Designing a minibinder against Bacillus subtilis AddB

The target was the UvrD-like helicase ATP-binding domain of Bacillus subtilis ATP-dependent helicase/deoxyribonuclease subunit B (AddB). Its site was mostly helical, with hydrophobic side chains lying among charged ones.

Target sequence: MGAEFLVGRSGSGKTKLIINSIQDELRRAPFGKPIIFLVPDQMTFLMEYELAKTPDMGGMIRAQVFSFSRLAWRVLQHTGGMSRPFLTSTGVQMLLRKLIEEHKQEFKVYQKASDKSGFTAQVERMLTEFKRYCLEPEDIRRMAESGTASEYRGERVLSEKLHDLSILYQQMEKSLADQYLHSEDYLTLLAEHIPLAEDIKGAHIYVDGFYQFTPQEFRVLEQLMVHAEHITFSLTADKPSYEREPHELELFRMTGKTYYRLHQKAKELNLDITYKEL

Starting binder, 92 residues: MNERLRELLRRLERFAEEYNDEFIEELIRFLRRLLEDGDFTAEDFREFKRIIVEYMRENDPDDDIEEFFFELLAFLMKDFKDRSFDDFFFDF

Predicted complex (target, then binder):
Amino acid sequence: MGAEFLVGRSGSGKTKLIINSIQDELRRAPFGKPIIFLVPDQMTFLMEYELAKTPDMGGMIRAQVFSFSRLAWRVLQHTGGMSRPFLTSTGVQMLLRKLIEEHKQEFKVYQKASDKSGFTAQVERMLTEFKRYCLEPEDIRRMAESGTASEYRGERVLSEKLHDLSILYQQMEKSLADQYLHSEDYLTLLAEHIPLAEDIKGAHIYVDGFYQFTPQEFRVLEQLMVHAEHITFSLTADKPSYEREPHELELFRMTGKTYYRLHQKAKELNLDITYKEL
Amino acid sequence: MNERLRELLRRLERFAEEYNDEFIEELIRFLRRLLEDGDFTAEDFREFKRIIVEYMRENDPDDDIEEFFFELLAFLMKDFKDRSFDDFFFDF
Repeated sequence: MGAEFLVGRSGSGKTKLIINSIQDELRRAPFGKPIIFLVPDQMTFLMEYELAKTPDMGGMIRAQVFSFSRLAWRVLQHTGGMSRPFLTSTGVQMLLRKLIEEHKQEFKVYQKASDKSGFTAQVERMLTEFKRYCLEPEDIRRMAESGTASEYRGERVLSEKLHDLSILYQQMEKSLADQYLHSEDYLTLLAEHIPLAEDIKGAHIYVDGFYQFTPQEFRVLEQLMVHAEHITFSLTADKPSYEREPHELELFRMTGKTYYRLHQKAKELNLDITYKEL
Repeated sequence: MNERLRELLRRLERFAEEYNDEFIEELIRFLRRLLEDGDFTAEDFREFKRIIVEYMRENDPDDDIEEFFFELLAFLMKDFKDRSFDDFFFDF
């Protein structure tokens, strides 16, 4: 199992190289383990078009272009992870309004504000960001507790706001656990289901076109590294290498912190790490 | 982190146009330092908490400012949680 870091400046031909590599694999073995080309949503059509330009002997079934959302749909559909309906934003706000009315006597600072129009939407947005960044209700509760005894009013006010939000966050997560998928949950569920996905096991994966990854996307990439046979990450270098093969520290300097975590995870997994510079 | 941090800074600068507020300006200076340094430490997070705490001492933030503060808190907290700094929660 291996990880390759493909490094080059913007416009150096990294995407073209990946497309050529996929096409060469398809020519050599039109059937075999899947080839997955993971790109941002807005690029999926263009990348499908670029792959299809060179006809081959029916190998395009083996190679498929995905975004994270398309990959989630594919994997969860086959593993049974889509057993619950997704809630819309309106559905989440209706649940939150119910929870606010049930729990507002426990609030320290938001009791009156919770009656204002727009408060439910405000809370939904704040809790969505907590979930997007993989903060658990327990994390918020512990932060709230750290300042409850403070003599400073500002610290108590912050603590009391976090307390009230933690109540709603915990109750929302409890209510959703058995009945619905929140729209931000599909990447977390994808990461949990990748070990069960026969389409991922032994696959060759190429990741290109991302400027940054959310925490949930990192969790998916970590699982892909564990279960795929090979994964190639396309990295944009800001500074040229002055050596033929960069050192580990030089590669970090060239690509920034966005990819540093992936490299450290590949080392923790004892993957065969290779580098290619354009 | 740098791209998201630049986006957050641009949004905060727009708030500063509407809210002539010393603490908003202090938070702008804080985010600019983070961008220049390229790294984020526990001391930086304590400074962020201090700025927010001072703001909340005398103010009830407008809804948009409050949402931004909690978004920024979640963003910064993610970095510390990933680094497995268990003692971070004792210092918050």

All structures and outcomes here came from computational prediction, with no assay behind them. Each mutant was made from the running best, initially the starting binder, and compared with it. Edits always refer to binder residues.

M1Q+D39E ranked far worse. Neither M1 nor D39, both in binder loops, had held a steady contact with the target, yet the mutant could not be placed with confidence. The contacts did not explain this.

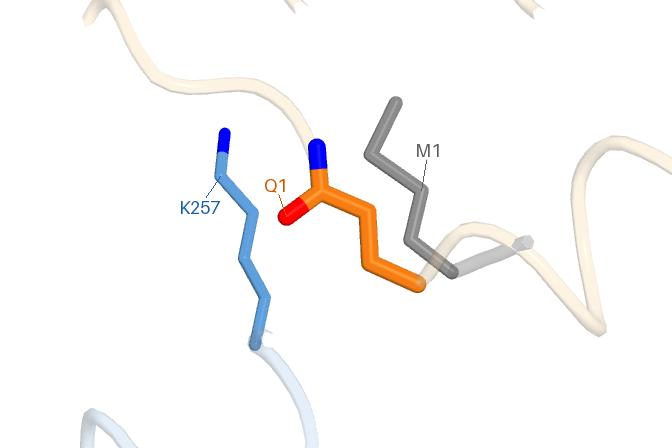
M1Q near target K257, with the old side chain gray, the new one orange and target residues blue, as in every close-up. Dashes in these pictures mark polar contacts in a single prediction; the discussion ignores those that don't recur across predictions.

P61N+A74V was predicted to diminish binding sharply, leaving no reliable pose. Binder P61, in a loop, had only grazed target K161, whereas A74, in helix 4, had nestled against target F130 and Y133. Branched valine may have crowded those rings, though losing proline's rigidity could also have mattered.

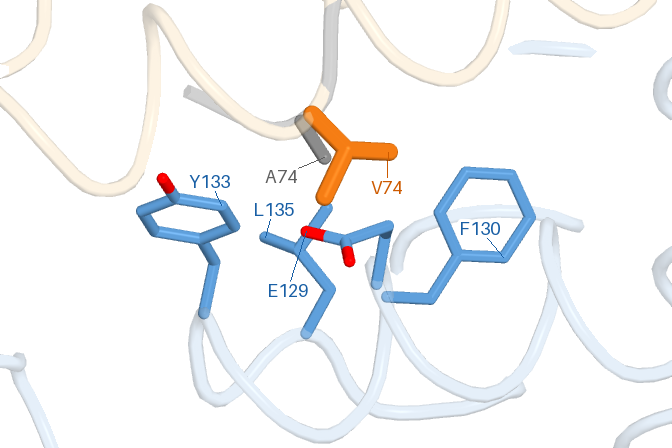
A74V with target E129, F130, Y133 and L135.

With R57E+F89Y, predicted affinity increased. In helix 3, binder E57 kept the backbone hydrogen bond to target R153 and added packing and hydrogen bonds with R153 and G154. An acid plausibly suited that arginine's neighborhood better than another positive charge. In helix 5, F89 had rested on target D139; tyrosine, with its extra hydroxyl, hydrogen-bonded to it and also reached R142 and M143. The pose shifted, and neither edit could be credited alone. Both were carried forward.

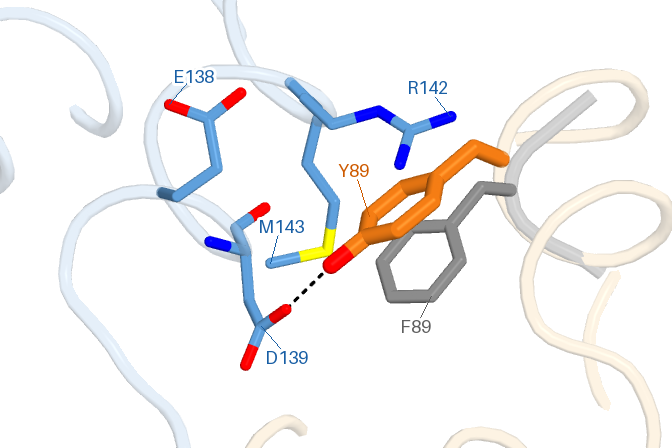
F89Y with target E138, D139, R142 and M143.

E66L+F70I+E71G, all in helix 4, was expected to hurt badly and gave no dependable complex. Binder E66 had made a hydrogen bond to target Y110 and a salt bridge to K161, neither possible for a leucine side chain. F70 had sat among target M126, F130, L158, K161, L162 and L165, a largely hydrophobic pocket that isoleucine might underfill. Glycine removed the like-charge pairing of E71 with target E129, but may have loosened the helix.

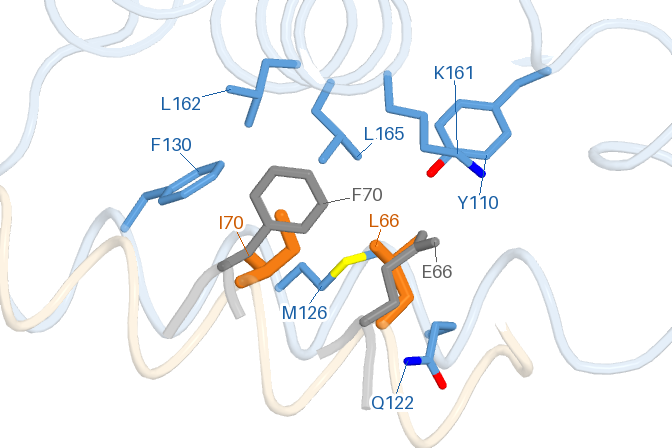
F70I and E66L with target Y110, Q122, M126, F130, K161, L162 and L165.

Predicted affinity fell steeply for P61Q+E66N+F70D, whose placement was uncertain. Beyond replacing the loop proline, this mutant removed the charge that paired with target K161 and substituted an acid for the ring in the pocket. Burying a charge among leucines is costly, making F70D a likely but unproven culprit.

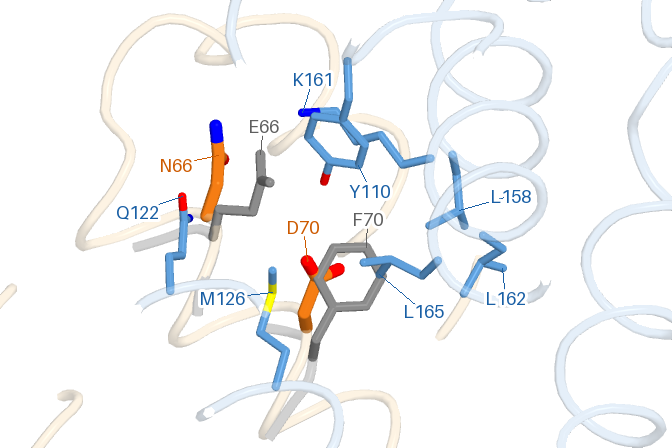
F70D and E66N with target Y110, Q122, M126, L158, K161, L162 and L165.

M56I+E57D+A74G also ranked far worse, without a credible pose. Binder M56, in helix 3, had lain against target G154, L158 and K161, with E57 beside R153. Isoleucine is less flexible than methionine, aspartate is shorter than glutamate, and glycine lacks the methyl that A74 offered the target's aromatic rings. All three also favor helices less, so fit or fold could have suffered.

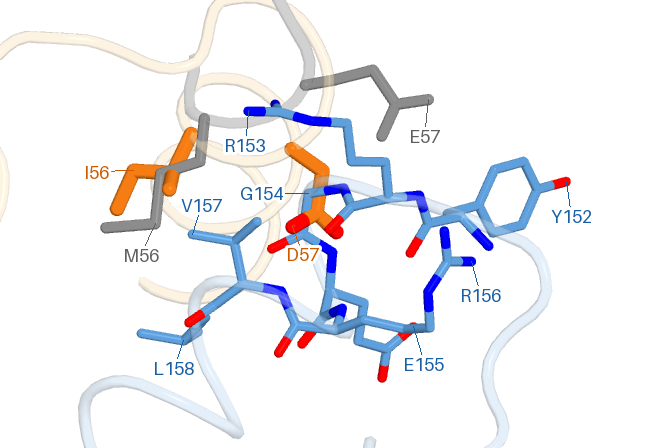
M56I and E57D with target residues Y152 through L158.

P61V+K78E+Y89H was predicted to weaken binding greatly, and no convincing complex emerged. Besides losing its loop proline, the binder reversed the charge of K78, which had leaned on target Y133 from helix 4. Histidine may also have been too short to reproduce tyrosine's contacts with target D139, R142 and M143.

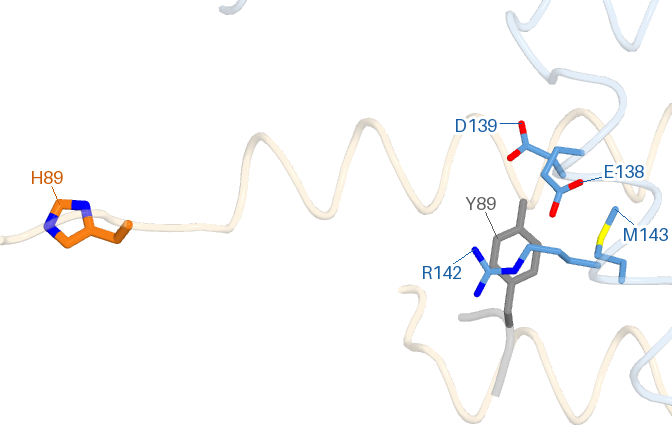
Y89H with target E138, D139, R142 and M143.

For F70W+F85L, predicted affinity decreased markedly and the pose was unresolved. Binder F85, in helix 5, had only brushed target R142, so suspicion fell on the pocket, where tryptophan's double ring may have been too bulky. Leucine could instead have disturbed the binder's own packing.

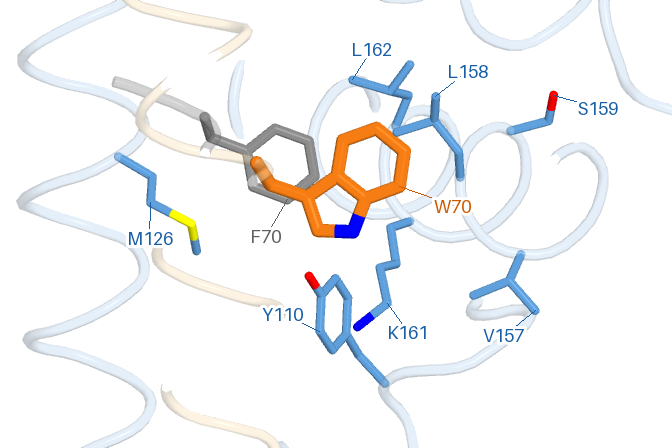
F70W with target Y110, M126, V157, L158, S159, K161 and L162.

E3S+R4F+E71W was expected to hurt considerably, with no trustworthy placement. In helix 1, binder E3 had no stable contact, while R4 hydrogen-bonded to target Y133 despite lying near the like-charged R132. Phenylalanine could not supply that side-chain bond, and tryptophan at 71 may have been too large beside target E129.

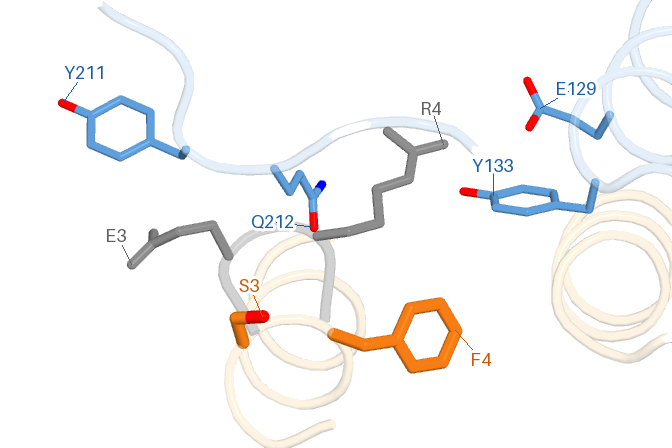
R4F and E3S with target E129, Y133, Y211 and Q212.

R4M+E67V+D86E ranked far below the running best and lacked a reliable pose. Binder E67, in helix 4, had packed against target Q122 and M126 and formed a salt bridge with R125. Valine could not keep that bridge, and methionine was a poor hydrogen-bonding substitute for R4; either might have been costly. D86, in helix 5, had no lasting target contact.

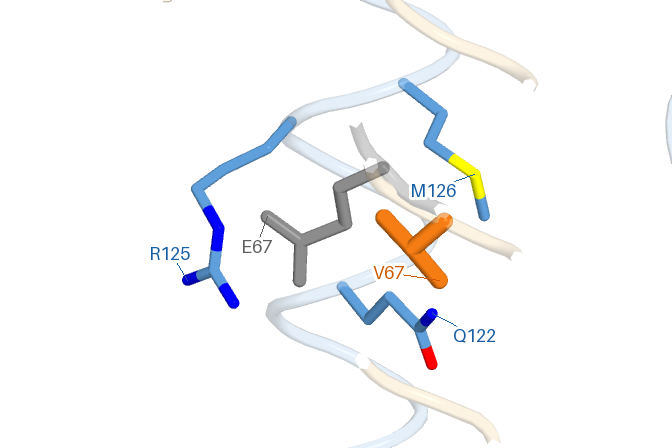
E67V with target Q122, R125 and M126.

E66D+F88W was predicted to boost binding. The shorter binder D66 retained the hydrogen bond to target Y110 and the salt bridge to K161, while giving up packing on Y110. In helix 5, F88 had touched target M143, but W88 found no steady partner. As the pose shifted, binder M56 regained target V157 and R4 lost its bond to Y133. These contacts offered no clear reason for the gain. The mutant became the running best.

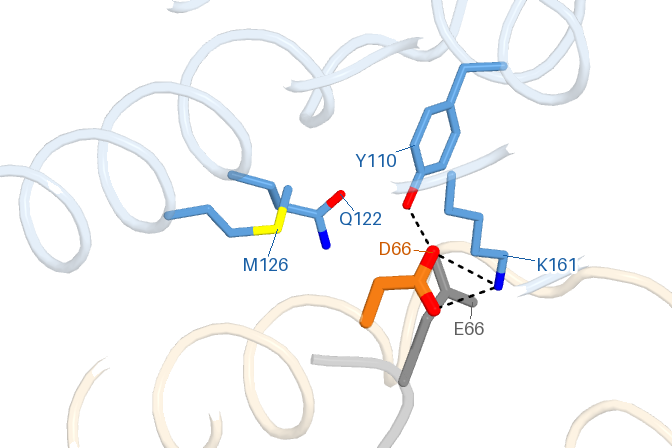
E66D with target Y110, Q122, M126 and K161.

Predicted affinity rose substantially with V53G+E71S+D91I. Binder S71 hydrogen-bonded to target E129, replacing a probably repulsive pairing of acids. In helix 5, I91 packed against target M143, where D91 had made no steady contact. In helix 3, G53 surrendered most of valine's contact with target G154 and E155. The pose moved again, bringing binder F45 and K49 onto M143 and restoring the bond from R4 to Y133. Charge relief and added hydrophobic packing may both have contributed, and all three edits were kept.

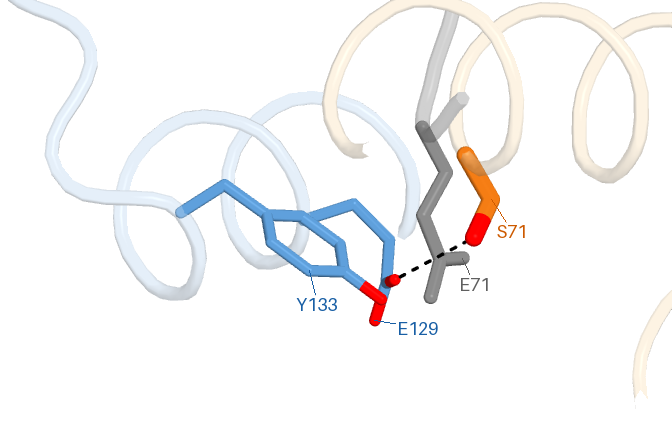
E71S with target E129 and Y133.

R4E+D62Q left predicted affinity about unchanged. Binder E4 formed a salt bridge with target R132 and still hydrogen-bonded to Y133. In the loop before helix 4, Q62 packed on target K116 and F119 and hydrogen-bonded to Q122, but lost the salt bridge D62 had made with K116. One bridge gained may have offset one lost. The running best stayed as it was.

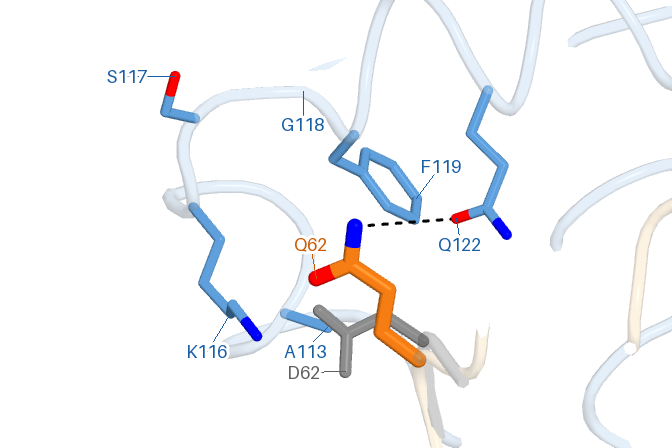
D62Q with target A113, K116, S117, G118, F119 and Q122.

M77E+F92R was expected to hurt severely, and the binder could not be confidently positioned. Its M77, in helix 4, had packed against target L135, D139 and M143, and its terminal F92 against target I61, R142 and M143. Each edit replaced a hydrophobic side chain with a charge matching a target neighbor, D139 or R142, plausibly adding repulsion to lost packing.

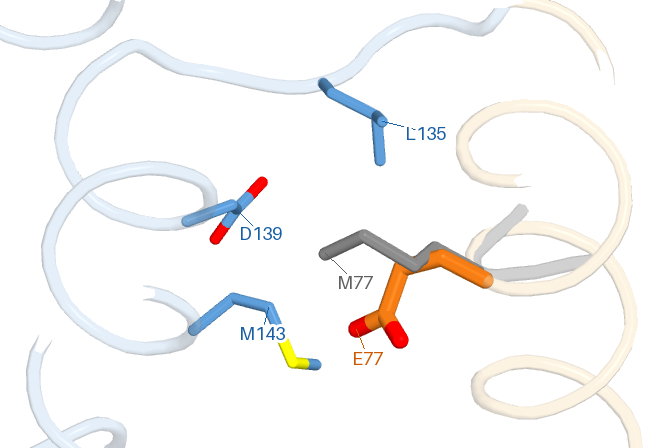
M77E with target L135, D139 and M143.

The best design overall carried R57E+F89Y, E66D+F88W and V53G+E71S+D91I. It ranked far better than the start and had a confidently predicted interface. Its helix 5 had rearranged, with binder Y89 now on target F31 and W88 on target I61 and D139.

Final binder: MNERLRELLRRLERFAEEYNDEFIEELIRFLRRLLEDGDFTAEDFREFKRIIGEYMEENDPDDDIDEFFFSLLAFLMKDFKDRSFDDWYFIF

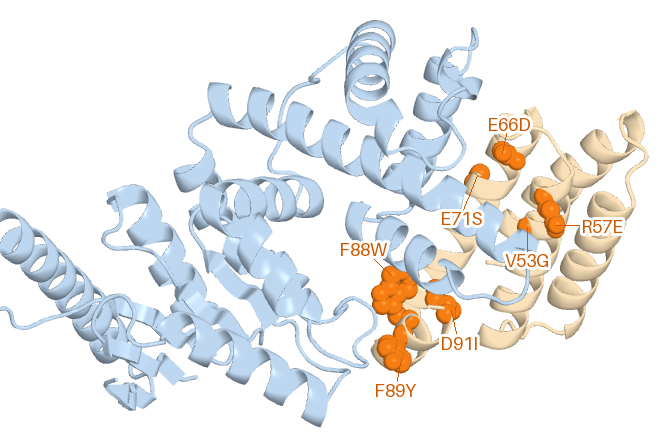
The final complex, with the target pale blue, the binder pale orange and side chains differing from the start as orange spheres.

For this target, the predictions favored a hydrophobic center on binder helix 4: phenylalanine at 70 in the pocket around target M126, F130 and L162, alanine at 74 against F130 and Y133, and methionine at 77 beside L135. Binder M56 covered target L158, while F45, I91 and F92 gathered around M143. Around these, the predictions favored acids at binder 57, 66 and 67, facing target R153, K161 and R125, lysines at 49 and 81 facing E155 and D139, and a small hydrogen-bonding residue at 71 beside E129.

They disfavored charges at 70, 77 or 92, resizing 70 or 74, removing the acid at 66 or 67, and replacing the binder's P61. Because every mutant combined edits, and even changes outside the interface could undo the pose, these preferences remain inferences.